The binder covered a patch on an L-asparaginase N-terminal domain-containing protein from Halothiobacillus, made up of a helix, a neighbouring strand and the loops around them. Every structure and binding outcome here was computed, and nothing was measured.

Target sequence: MRPHRSLEVTSKFAIPTRLPVVVINTGGTLNKCYDPIAGQLIVSPDEAVISRLLESAAPNLDIHLMGLIHKDSLEMTDEDRKLIIAAIRTLPGLLQQAPIIVVHGTDTLHQTATMLDQANLDHVVVLTGAMRPAELEPRESALHMGLALGFLAADPPPGVYVAMHGRVAPYAFLRKNYDQGVFRPLPMTD

Starting minibinder, 66 residues: MIEFFFDEEDLEEVIEIFKKYPEVHVSNTDDEDDYVELYINFGDNDDEYAELLFEIEEFLEEKRKQ

The two are predicted to dock like this:
Amino acid sequence: MRPHRSLEVTSKFAIPTRLPVVVINTGGTLNKCYDPIAGQLIVSPDEAVISRLLESAAPNLDIHLMGLIHKDSLEMTDEDRKLIIAAIRTLPGLLQQAPIIVVHGTDTLHQTATMLDQANLDHVVVLTGAMRPAELEPRESALHMGLALGFLAADPPPGVYVAMHGRVAPYAFLRKNYDQGVFRPLPMTD
Amino acid sequence: MIEFFFDEEDLEEVIEIFKKYPEVHVSNTDDEDDYVELYINFGDNDDEYAELLFEIEEFLEEKRKQ
């Protein structure tokens, strides 16, 4: 049996009609598409793949998609990672507290997560990506985006998180196992 | 090509920073929702890229302290 709350209480906790989310593209395998001129997969120079993955979530999200970097994560430099930090710190006022998804290649994702954590940002930042291109296998990427969106919609504390392979955790506790090509939780007792 | 988001009120001062880098080209702006999207085409010099980032970040951090 739940007590009746006054109308005044409901106005204090109004949920926004559309949740603001900043999505920062940095490239990676999720973003690879077939280039018929080159005859191979390349990291897409635009955001169309990510936009298509997010279409079904758009009715309740205010998505701000930033095409920042278009690289395989093995090609990213420390300057690229500083660019991600700068892009977050320079967000316009209406986005200064918005949760952030960083789409990133998996091989050096942890390096970027470490630098983001060291920058001491006042945001929820969730890094994600995929082992397979969304153009070829959209289900992995769609699940990872859904994991990230569901997590940040729960209003978790500011910090740097990874959403990969069915799990979301602070970045230090979910790491790529390079032999298996899977992100694995690390033991918490150590 | 790189996309950045800025408050519309900062646009003139951010553009003055870009003018210091003659190989940097700005195209396509979007001034909806009280901020703008700038599309920036850098040259192929990582040093100029890092300096531009540093100047923009410093400007905006200083402004937010006021």

Swaps were made in the binder, and each mutant was built on and compared with the reference, the best design so far. The first reference was the starting design, which could not be placed reliably on the target.

## Mutant 1

The A50->I/E57->D variant, set against the reference, was predicted to be a weaker binder. The swaps enlarged one side chain and shortened another in the binder's second helix. Neither design docked convincingly, so contacts offered no explanation.

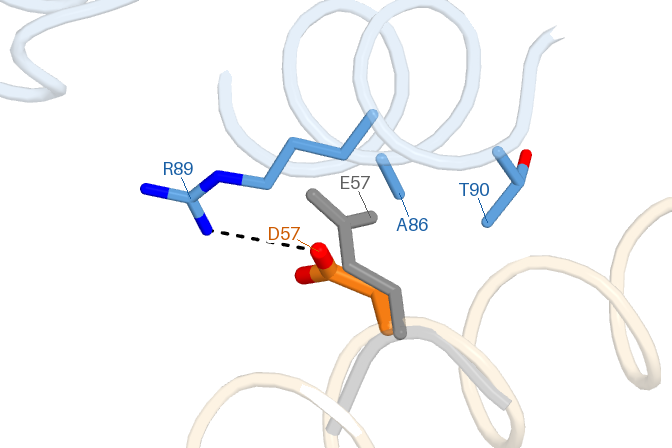
E57->D near target A86, R89 and T90, with the old binder overlaid on the new pose (old side chain gray, new orange, target blue). Here and below, any dashes link polar atoms that lie close in one sampled model; the discussion ignores those that don't recur across predictions.

## Mutant 2

For F4->Y/L53->D, predicted binding deteriorated. The first strand gained a hydroxyl and the second helix traded a hydrophobic residue for an acid. Placement remained uncertain, leaving the cause open.

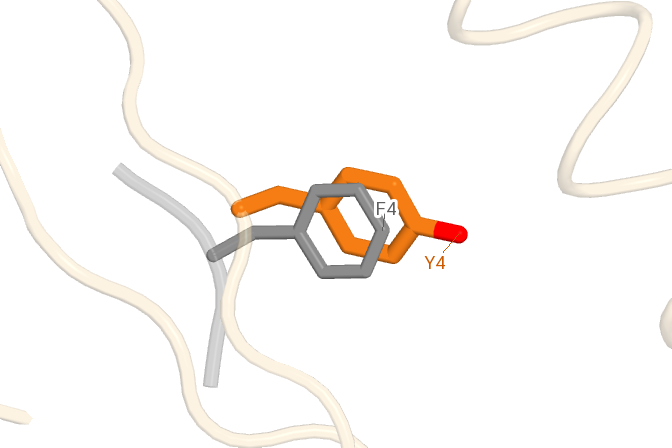
F4->Y, with the old binder overlaid on the new pose and no target residue near enough to draw.

## Mutant 3

Next to the reference, D33->Y/L60->Q was expected to bind worse. A loop acid became aromatic and a helix leucine became polar, again with no dependable interface to interpret.

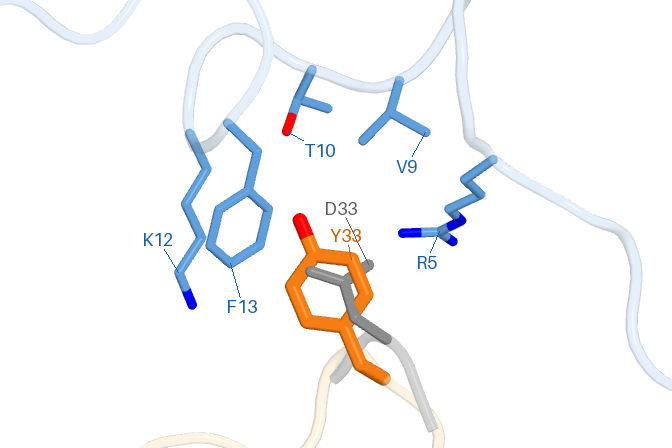
D33->Y near target R5, V9, T10, K12 and F13, with the old binder overlaid on the new pose.

## Mutant 4

E3->Q/R64->A was modelled as a weaker binder. It removed a negative charge from the first strand and a positive one from the second helix, and the binding mode stayed unresolved.

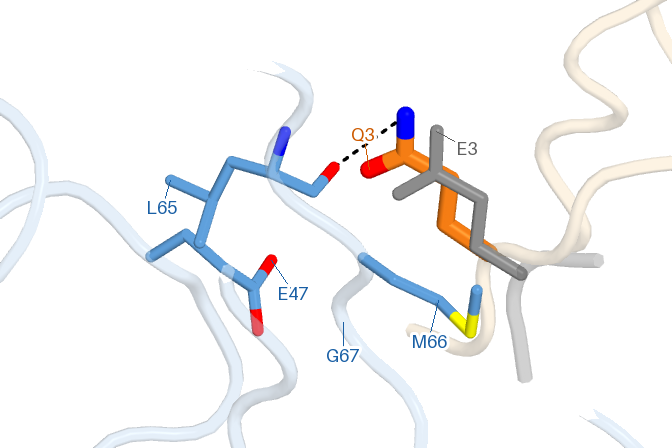
E3->Q near target E47, L65, M66 and G67.

## Mutant 5

With F6->V/D7->V/L60->S, computed binding declined. Two adjacent strand residues became valines and a helix leucine shrank to serine. No trustworthy contacts emerged to account for the decline.

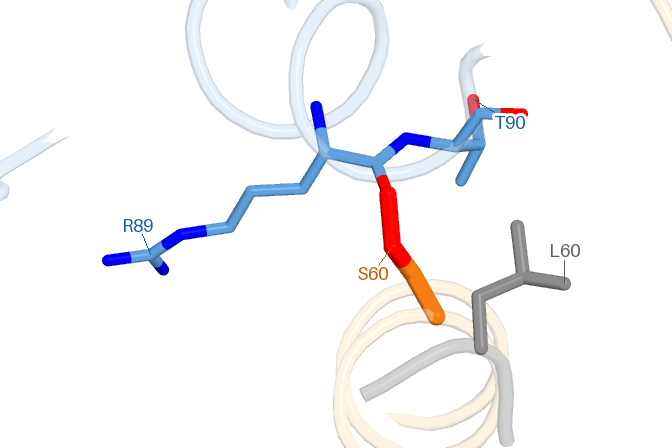
L60->S near target R89 and T90, with the old binder overlaid on the new pose.

## Mutant 6

D34->E/Y49->F/E57->D was predicted to bind about as well as the reference. These conservative swaps, in a loop and the second helix, left docking unsettled. The starting design remained the reference.

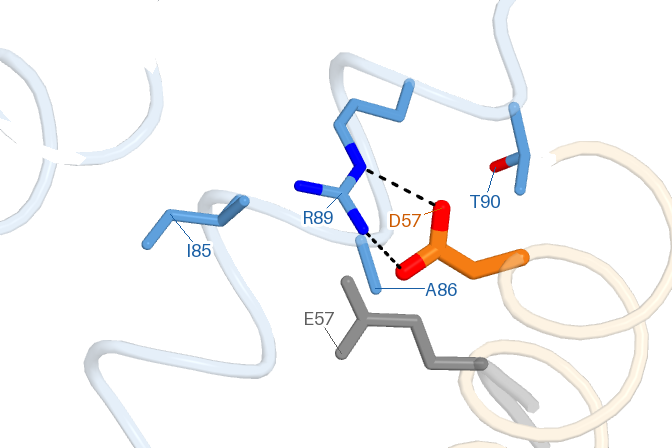
E57->D near target I85, A86, R89 and T90.

## Mutant 7

I2->K/E61->T was a stronger binder in the prediction, and a credible pose appeared. K2, on the binder's first strand, lay against target L68 and L83, as the hydrocarbon stem of a lysine can. T61, in the second helix, made no consistent contact. Removing an acid from this very acidic binder may also have helped, but the swaps were not separated. This mutant became the reference.

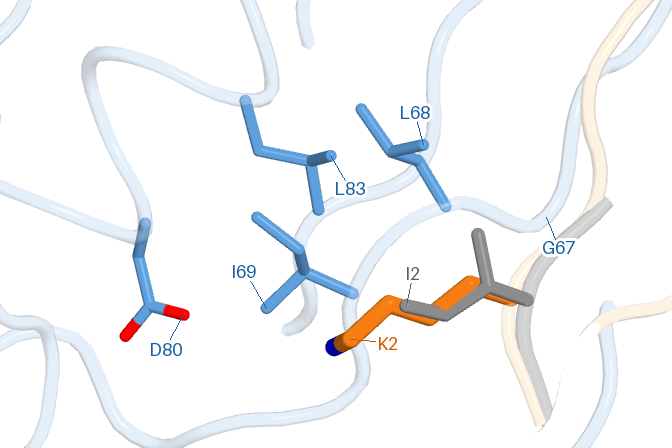
I2->K near target G67, L68, I69, D80 and L83.

## Mutant 8

For E32->Q/L60->I, predicted binding improved. Binder loop position 32 had no lasting target contact before or after, and I60 rested on target T90 as leucine had. Binder Y49 lost a hydrogen bond to target D80. The contacts did not explain the gain, but both swaps were carried forward.

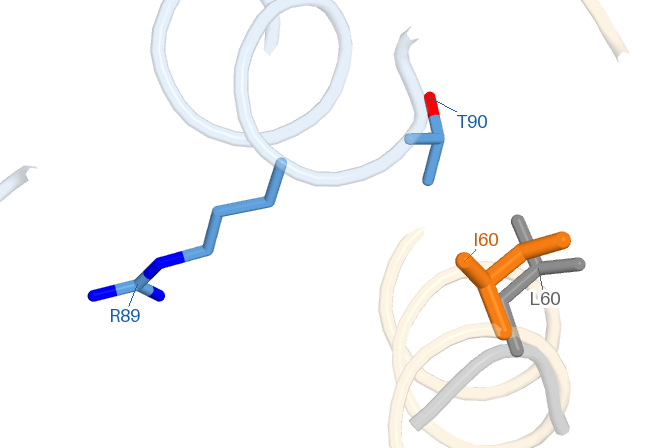
L60->I near target R89 and T90.

## Mutant 9

Next to the reference, F5->V/Y49->L was expected to bind far worse, and the complex lost its well-defined arrangement. Binder F5 had reached from the first strand to target H64, M66, L91 and P92, while Y49 in the second helix had covered target L83. Smaller aliphatic side chains probably could not fill the space of these rings, though either swap might have dominated.

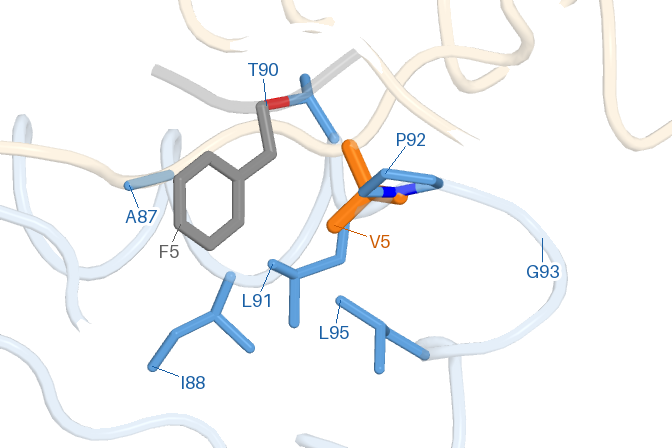
F5->V near target A87, I88, T90, L91, P92, G93 and L95, with the mutant overlaid on the earlier pose.

## Mutant 10

F6->T/Y49->F/R64->W was modelled as a much weaker binder. Binder F6 had leaned on target T90, whereas threonine only grazed T90 and P92. F49 kept target L83 and added E79. Late in the second helix, R64 had hydrogen-bonded to the backbone of target R89 and L91, and tryptophan retained only the contact with Q96. Elsewhere, binder L53 gained target K82 and binder E57 left A86.

Arginine's flexible, donor-rich side chain suits the exposed carbonyls where a helix ends. Its loss was a plausible cause, as was the missing ring at position 6.

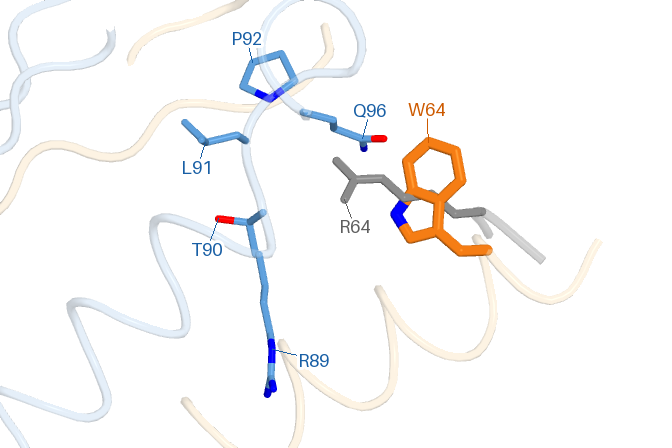
R64->W near target R89, T90, L91, P92 and Q96.

## Mutant 11

With K2->T/Y35->L, computed binding deteriorated. Binder position 2 exchanged contact with target L83 for packing against L68 and a hydrogen bond to its backbone. On the third strand, L35 kept target P92 and L95 but lost the tyrosine's packing and hydrogen bond with H64. Binder D34 also left target L94. Losing the link to H64, or the lysine's reach and charge, may have outweighed the new bond.

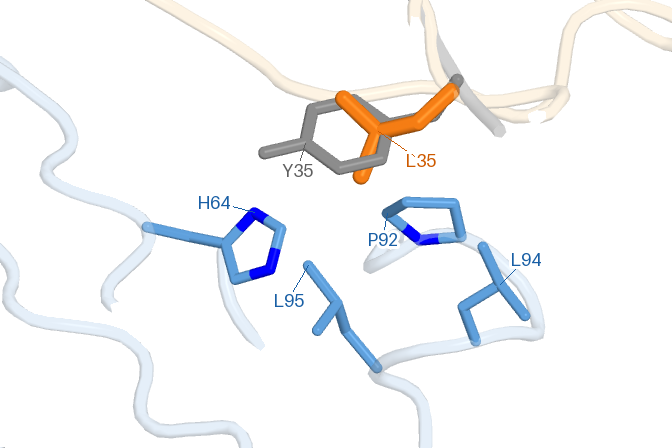
Y35->L near target H64, P92, L94 and L95.

## Mutant 12

E3->K/F5->Y/D46->Q was predicted to bind far better than the reference. Binder E3 had packed against target M66 and G67 and hydrogen-bonded to the G67 backbone, but sat near the like-charged target E47. K3 removed that repulsion and merely brushed L65 and M66. Y5 kept target H64, M66 and P92, gave up L91 and gained a hydrogen bond to the L65 backbone. Q46, in the second helix, made no stable contact, like the aspartate before it.

Binder K2 and Y49 now bonded to the backbone of target G67 and L68, respectively. Meanwhile binder K2 and F4 left target L83, Y35 left L95, and binder D47 came near the acidic target E79. Charge relief and new backbone bonds could both have contributed. All three swaps were kept.

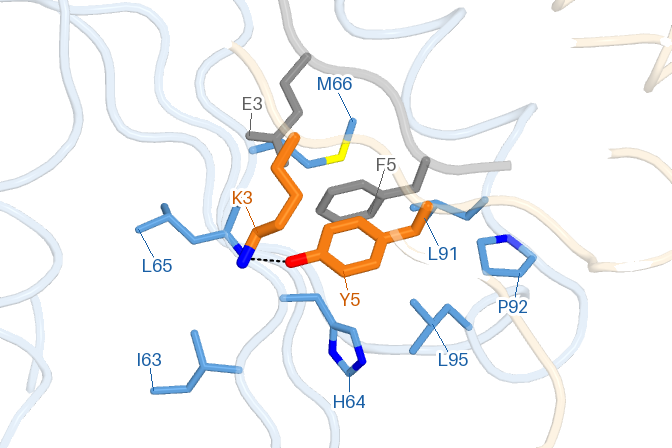
F5->Y and E3->K near target I63, H64, L65, M66, L91, P92 and L95.

## Mutant 13

F4->Q/F6->M was a much weaker binder in the prediction. Binder F4 had rested on target L68, but glutamine scarcely reached M66 and L68. Position 6 made only glancing contact before and after. Binder K2 lost its bond to target G67 and Y49 left L83, although Y35 gained L94. Such modest direct contacts suggested that the phenylalanines might also have supported the binder's own strand.

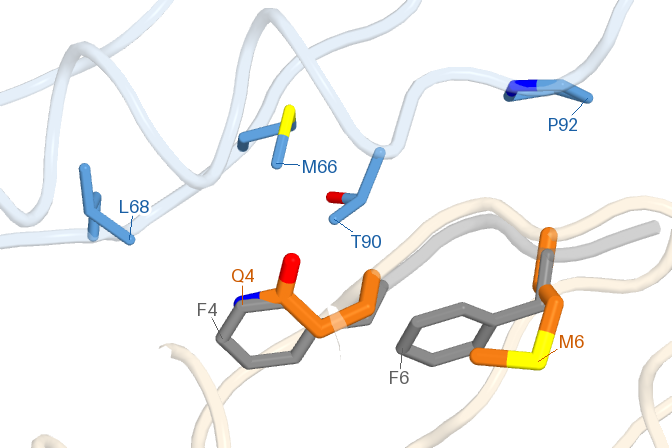
F4->Q and F6->M near target M66, L68, T90 and P92.

## Mutant 14

For F4->L/Y49->F, predicted binding improved. L4 only skimmed target M66 and L68, much as glutamine had, so hydrophobic character at position 4 may have mattered more than direct contact. F49 lost the tyrosine's bond to the target L68 backbone but packed against both L68 and L83, and binder Q46 took over that bond.

Binder K2 traded its G67 bond for one to the target P45 backbone and a salt bridge with E47, while binder A50 left target E79. Y49->F had also appeared in a level and a much poorer mutant, so it could not be credited alone. This became the reference.

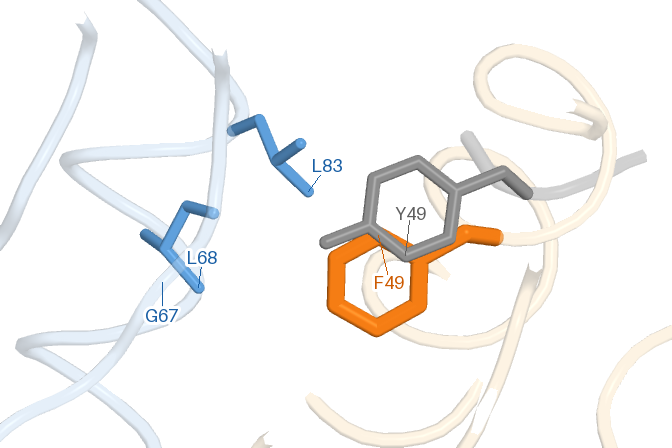
Y49->F near target G67, L68 and L83.

## Mutant 15

Next to the reference, A50->I/E57->D was expected to bind far worse. I50 added target E79 to the alanine's contact with L83. D57 kept the glutamate's packing on target A86, R89 and T90 and its salt bridge with R89. Binder K2 gained packing on target H70, but F54 lost L83. The bulkier isoleucine may have crowded F54 away, or aspartate, a poor helix former, may have weakened the helix. The same pair had also lowered predicted binding in the starting design.

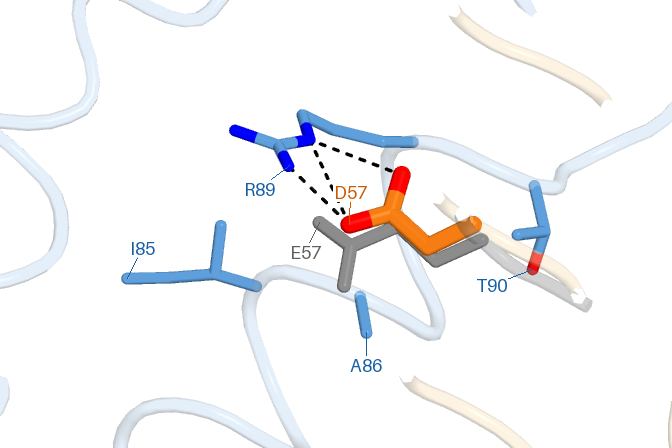
E57->D near target I85, A86, R89 and T90.

## The resulting design

Mutant 14 was the best overall, with a confidently modelled interface and far better predicted binding than the start. It carried I2->K/E3->K/F4->L/F5->Y/E32->Q/D46->Q/Y49->F/L60->I/E61->T.

Final sequence: MKKLYFDEEDLEEVIEIFKKYPEVHVSNTDDQDDYVELYINFGDNQDEFAELLFEIEEFITEKRKQ

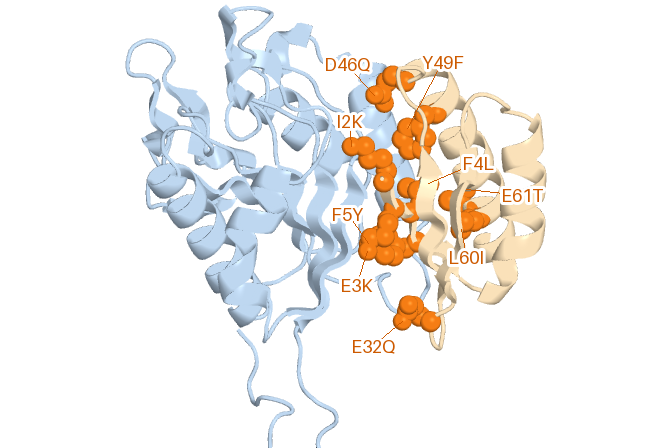
The final complex, with the target pale blue, the binder pale orange and side chains that differ from the start as orange spheres.

## What the target wanted

The predictions favored a largely hydrophobic binder helix against the target's helix: aromatic F49 over target L68 and L83, small A50 beside it, L53 and F54 around L83 and A86, and I56 and I60 on T90. Binder E57 paired with target R89, and R64 bonded to the backbone at the helix end.

They also favored tyrosines at binder positions 5 and 35, which combined packing around target H64 and P92 with hydrogen bonds. Binder K2 complemented target E47, while Q46 and D7 bonded to the backbone of target L68 and G93.

Changes to avoid, by these predictions, included an acid at binder position 3, smaller aliphatic residues at 5, 35 or 49, a polar residue at 4, loss of F6 or R64, and A50->I with E57->D. Every mutant combined swaps, so these single-position preferences remained inferences.